User: The target is a helix-turn-helix transcriptional regulator from Neisseriaceae.

Target sequence: MKINEKIKWIRERSGLSQEGMAEKLGLATSTYSKMEQGRINISLQRLEKIASILGMNTVDLLENGGHLVCLVSENNSSNYYGVSAELSAELERYKLMLQHKDELIEKQRELLEQQKRELAALNEIIALMKGRSS

Starting nanobody sequence: QVQLQESGGGLVQAGGSLRLSCAASGSDIRILIADWDRQAPGKQRELVATIDSSGNTIYADSVKGRFTISRDNAKNTVYLQMNSLKPEDTAVYYCNAFIRSRGLPGTIYWGQGTQVTVSS

Advisor: The structures and outcomes discussed here are computed predictions, judged at the binding interface rather than measured.

User: Does changing the binder by L32Y/T107N raise binding?

Advisor: It doesn't; it lowers predicted binding. In CDR1, Y32 keeps leucine's contacts with target M56 and D60 and adds a hydrogen bond to D60. In CDR3, N107 rests against target N64 but loses threonine's hydrogen bond to it. Either the bulkier ring or the lost bond could be responsible. The starting nanobody remains the parent sequence.

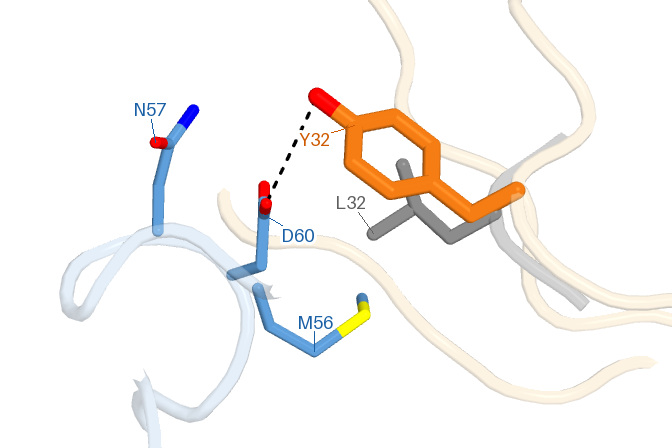
Binder L32Y beside target M56, N57 and D60, with the old side chain gray, the new one orange and target residues blue. Here and below, any dashes link polar atoms that lie close in one sampled model; only those that persist from model to model count as bonds in the text.

User: Describe the binding consequence of I58R.

Advisor: Improvement, as predicted. This CDR2 residue moves its contact from target S14 to the loop residue G15, while binder T107 loses its hydrogen bond to target N64. A long, flexible, polar side chain may suit this helix end better than a branched hydrophobic one. I58R joins the parent sequence.

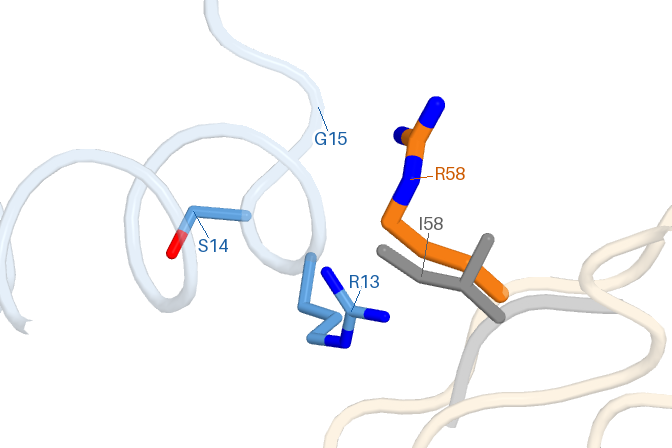
Binder I58R with target R13, S14 and G15.

User: Is D52M/I108V affinity-enhancing, affinity-reducing or affinity-neutral?

Advisor: Affinity-enhancing in the model. Binder D52 in CDR2 has no stable partner, whereas methionine lies against target R13 and S14. In CDR3, the smaller V108 keeps isoleucine's contacts with target M1 and W9. Binder I33 also gains contact with target M56, and binder P105 with target D60. The added packing plausibly helps, though neither change is tested alone. Both carry forward.

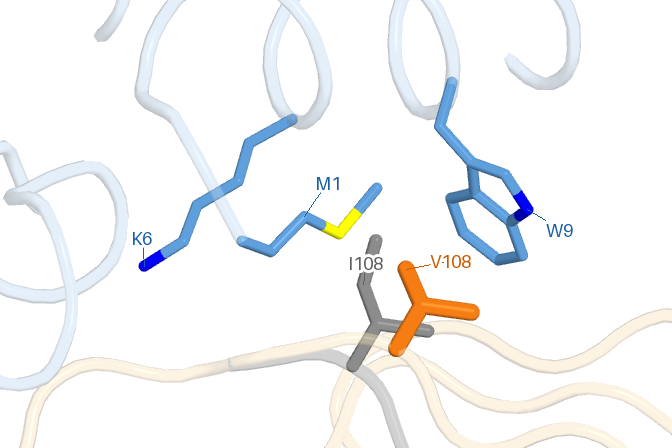
Binder I108V with target M1, K6 and W9.

User: How does S53H/T107N affect the bound state?

Advisor: The modelled bound state is about as stable as before. Binder S53 in CDR2 only grazes target G55, and histidine finds no lasting contact. N107 settles against target N64, which threonine now merely brushes. Neither side chain seems to contribute much here, and the parent sequence stays.

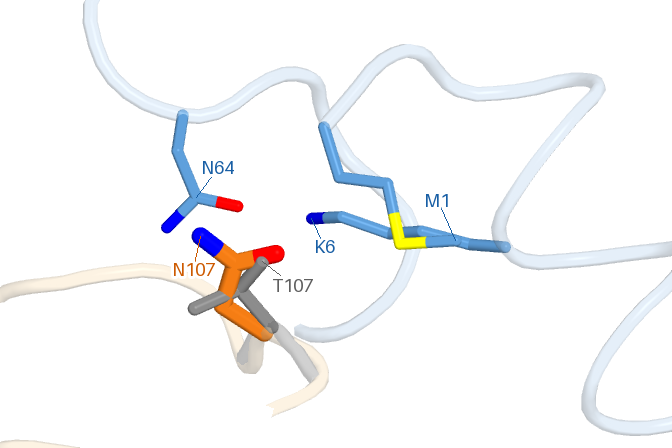
Binder T107N with target M1, K6 and N64, the old binder overlaid on the new pose.

User: Which direction does binding move with L32Y/R58I?

Advisor: Sharply downward, by prediction. Binder L32 touches target D60; tyrosine adds a hydrogen bond there and reaches target M56. However, binder I33 loses M56, and binder M52 loses target R13. Position 58 shifts from target G15 back to S14, undoing the favorable change of round two. That reversal probably costs something, and tyrosine may also displace its neighbor. Neither change is kept.

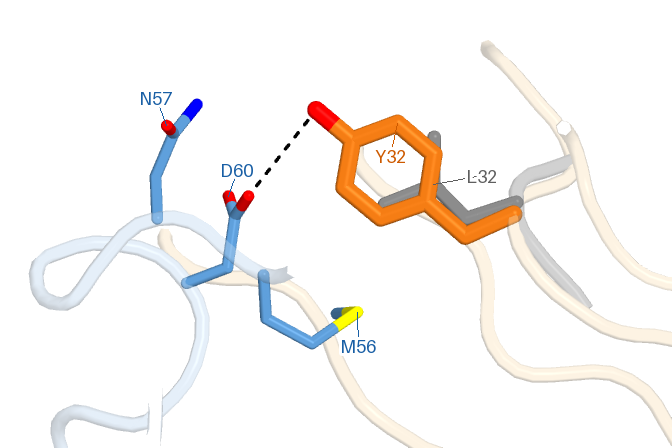
Binder L32Y with target M56, N57 and D60, the old binder overlaid on the new pose.

User: Say whether S53Y/G106D raises binding.

Advisor: It doesn't; predicted binding falls greatly, and the variant cannot be placed reliably, so its contacts are unknown. In the parent sequence, S53 is peripheral, but the backbone of G106 in CDR3 hydrogen-bonds to target K6 and D60. Aspartate could crowd that approach and repel D60, although S53Y may contribute too. Both are dropped.

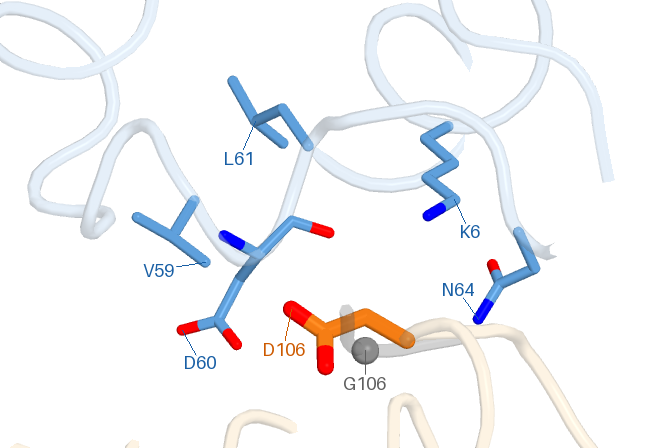
Binder G106D overlaid on the earlier pose, with target K6, V59, D60, L61 and N64.

User: What is the binding consequence of D35A/N56R?

Advisor: Improvement, in the prediction. Binder D35 in CDR1 gives up its salt bridge to target R13, which alanine hardly reaches. Instead, the binder's framework engages R13, with D37 forming a salt bridge and L47 leaning on it. Binder N96 gains a hydrogen bond to target W9, while binder M52 loses R13. Position 56 in CDR2 goes from no stable contact to grazing target S14. Alanine may give R13 room to reach new partners, but the two changes are not separated. Both enter the parent sequence.

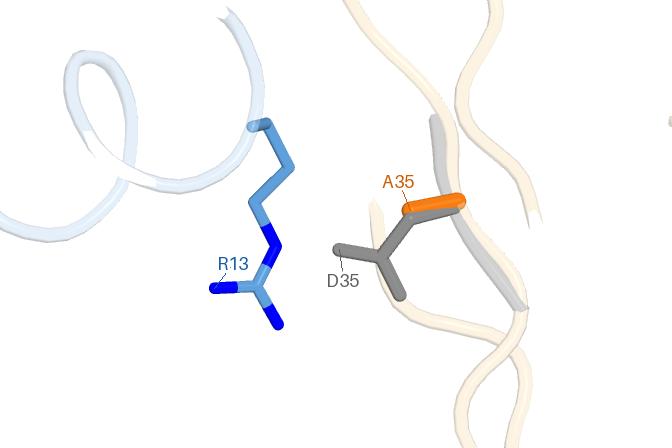
Binder D35A with target R13, the old binder overlaid on the new pose.

User: Categorise L32F/T50D by its effect on affinity.

Advisor: Strongly affinity-reducing, as computed. Binder position 32 trades target D60 for M56, while D50 in CDR2 touches target R13 as threonine does, without forming a salt bridge. Binder A35 gains contact with R13, and binder R58 leaves target S14 and hydrogen-bonds to the backbone of target E12. The ring may fit poorly, or the carboxylate may be costly to bury. The parent sequence stands.

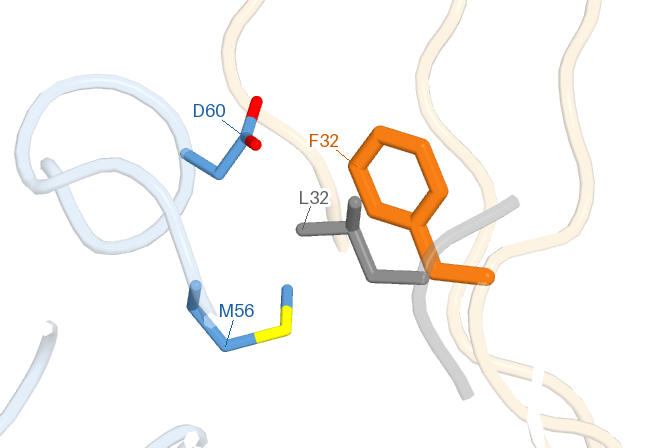
Binder L32F with target M56 and D60.

User: How would you characterise the impact of A35L/P105Y on the bound state?

Advisor: It is predicted to be greatly destabilised, with no trustworthy arrangement from which to read new contacts. In the parent sequence, P105 in CDR3 nestles against target D60 and L62, and its backbone hydrogen-bonds to target N64. Tyrosine might disturb that loop, and leucine might fill the room A35 leaves beside target R13. Neither is retained.

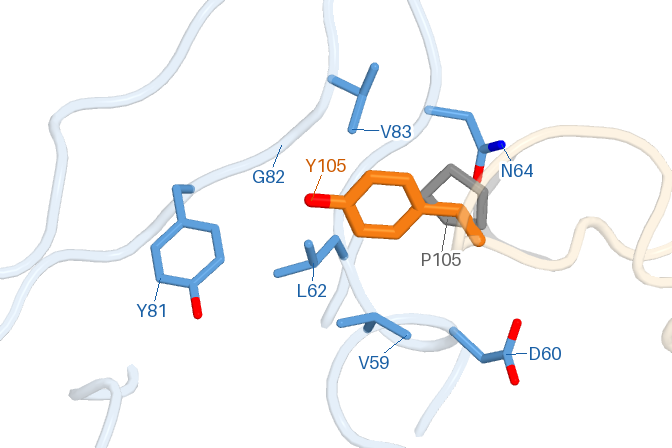
Binder P105Y overlaid on the earlier pose, with target residues including D60, L62 and N64.

User: Which way does binding move with S53G?

Advisor: Nowhere; predicted binding stays about flat. Neither serine nor glycine holds a contact with the target, so this side chain appears dispensable. The parent sequence keeps S53.

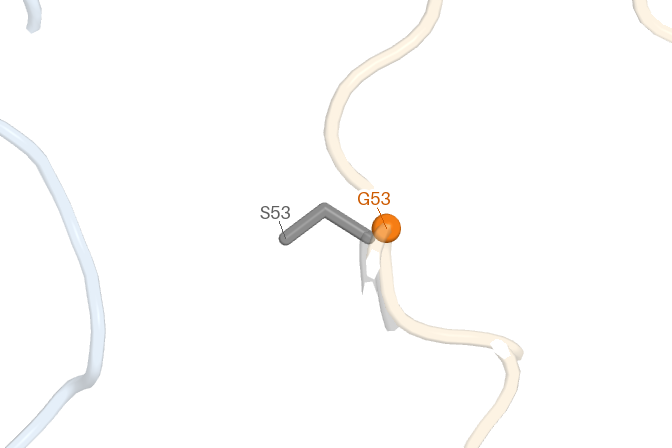
Binder S53G, the old binder overlaid on the new pose, with no target residue near enough to draw.

User: Does M52E/P105W raise binding?

Advisor: It doesn't; it lowers computed binding substantially. Binder M52 sits against target S14, which glutamate only skims. W105 keeps target L62 and lies against N64 and K95, but lacks proline's contact with D60 and backbone bond to N64. Binder L104 gains target V59, while binder G106 loses a backbone hydrogen bond to target D60. The new contacts apparently fail to compensate, and both changes are discarded.

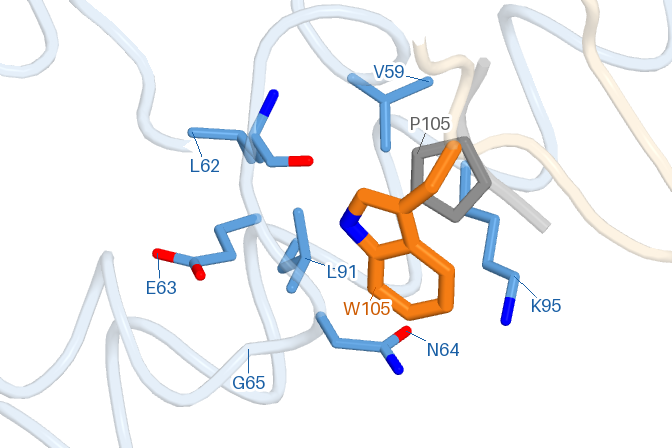
Binder P105W with target residues including L62, N64 and K95, the old binder overlaid on the new pose.

User: Sum up the binding consequence of I33T/G106K.

Advisor: A large predicted decline, with the complex too uncertain to assign contacts. Binder I33 in CDR1 normally meets the hydrophobic target residues W9, I10 and M56, which a smaller, polar threonine probably suits less well. Lysine may obstruct the close backbone approach of G106 to target K6 and D60. The parent sequence is unchanged.

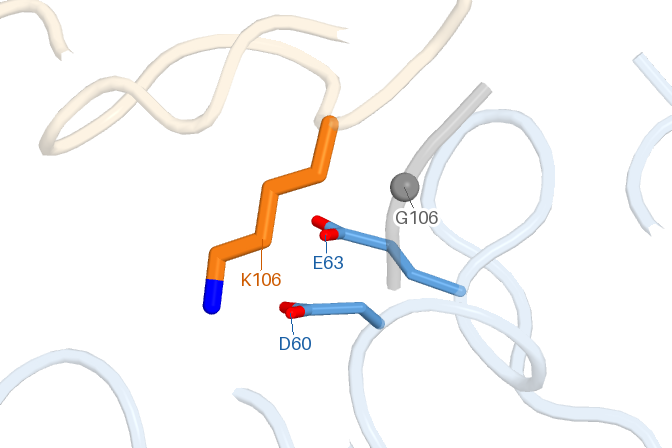
Binder G106K with target D60 and E63.

User: Is F98A/T107D affinity-enhancing, affinity-reducing or affinity-neutral?

Advisor: Heavily affinity-reducing in the model. Binder F98 in CDR3 spans target K6, W9, I10, M56 and D60, whereas alanine retains only W9. D107 turns threonine's glancing contact with target M1 into a hydrogen bond to its backbone. Meanwhile, target D60 loses its contact with binder P105 and its backbone pairing with binder G106. Removing the ring is the likelier cause, though it is not isolated. Neither change survives.

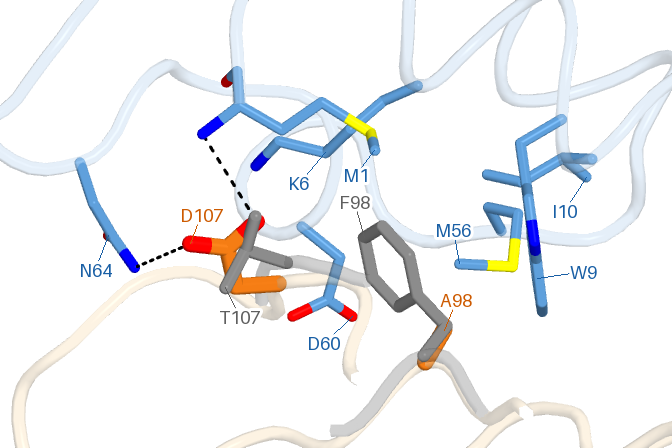
Binder F98A/T107D with target M1, K6, W9, I10, M56, D60 and N64.

User: What does R56L/P105N do to the bound state?

Advisor: The modelled bound state is destabilised. Binder L56 loses arginine's faint touch on target S14. N105 adds hydrogen bonds to target N64 and the backbone of L62 and E63, but no longer rests on D60, and binder G106 loses a backbone hydrogen bond to D60. Proline's shape may matter more than extra polar bonds. The parent sequence stays.

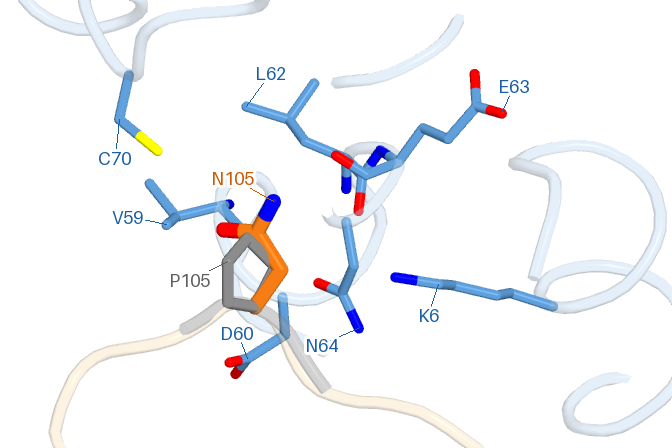
Binder P105N with target residues including D60, L62, E63 and N64.

User: Which direction does binding move with D28S/V108Q?

Advisor: Steeply downward, by prediction. Binder position 28 in CDR1 has no lasting target contact either way. Q108 keeps valine's contacts with target M1 and W9 and hydrogen-bonds to W9, while binder N96 loses its own bond to W9. Binder L32 gains target M56, and binder T50 bonds to the backbone of target R13. These contacts don't readily explain so large a drop, though glutamine may be too polar here. Neither change is adopted.

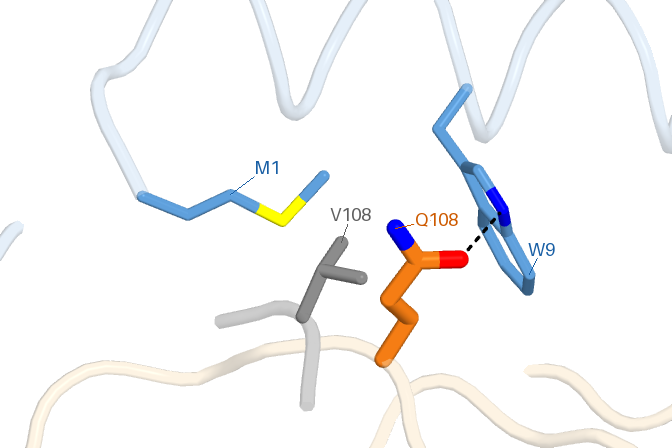
Binder V108Q with target M1 and W9.

User: Which design is best overall?

Advisor: The parent sequence from round seven, carrying D35A/D52M/N56R/I58R/I108V. It is predicted to bind far better than the start, with a confidently modelled interface.

Its sequence: QVQLQESGGGLVQAGGSLRLSCAASGSDIRILIAAWDRQAPGKQRELVATIMSSGRTRYADSVKGRFTISRDNAKNTVYLQMNSLKPEDTAVYYCNAFIRSRGLPGTVYWGQGTQVTVSS

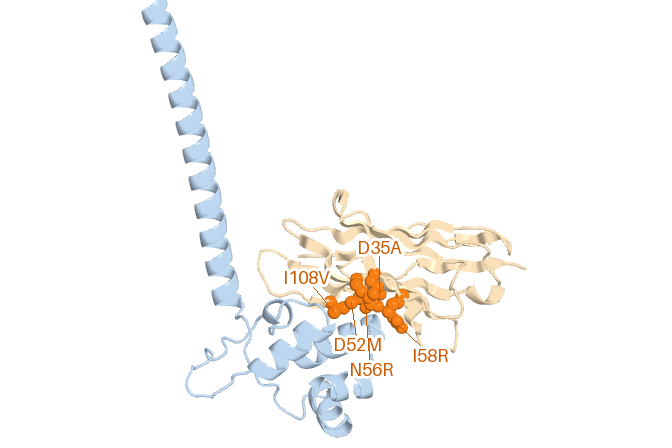
The whole final complex, with the target pale blue, the binder pale orange and side chains that differ from the start as orange spheres.

User: What does this target want from a binder?

Advisor: The predictions favor hydrophobic cover for target W9, I10 and M56, supplied by the binder's aromatic F98 and aliphatic I33, with a small nonpolar V108 beside target M1 and W9. Around target D60, they favor binder L32, a salt bridge from R100, and a P105 and G106 pair whose backbone bonds to target K6, D60 and N64.

Target R13 appears best served by a small residue at binder position 35, with acidic D37, L47, T50 and hydrogen-bonding N96 around it. The long side chains of binder M52 and R58 cover target S14 and G15, while binder position 53 seems to add little.

The predictions argue against aromatics at binder position 32, replacing P105 or G106, shrinking F98, bulk at 35, acids at 50 or 52, and polar residues at 33 or 108. These warnings are inferred from paired changes, and they show that an extra hydrogen bond need not improve predicted binding when existing contacts are disturbed.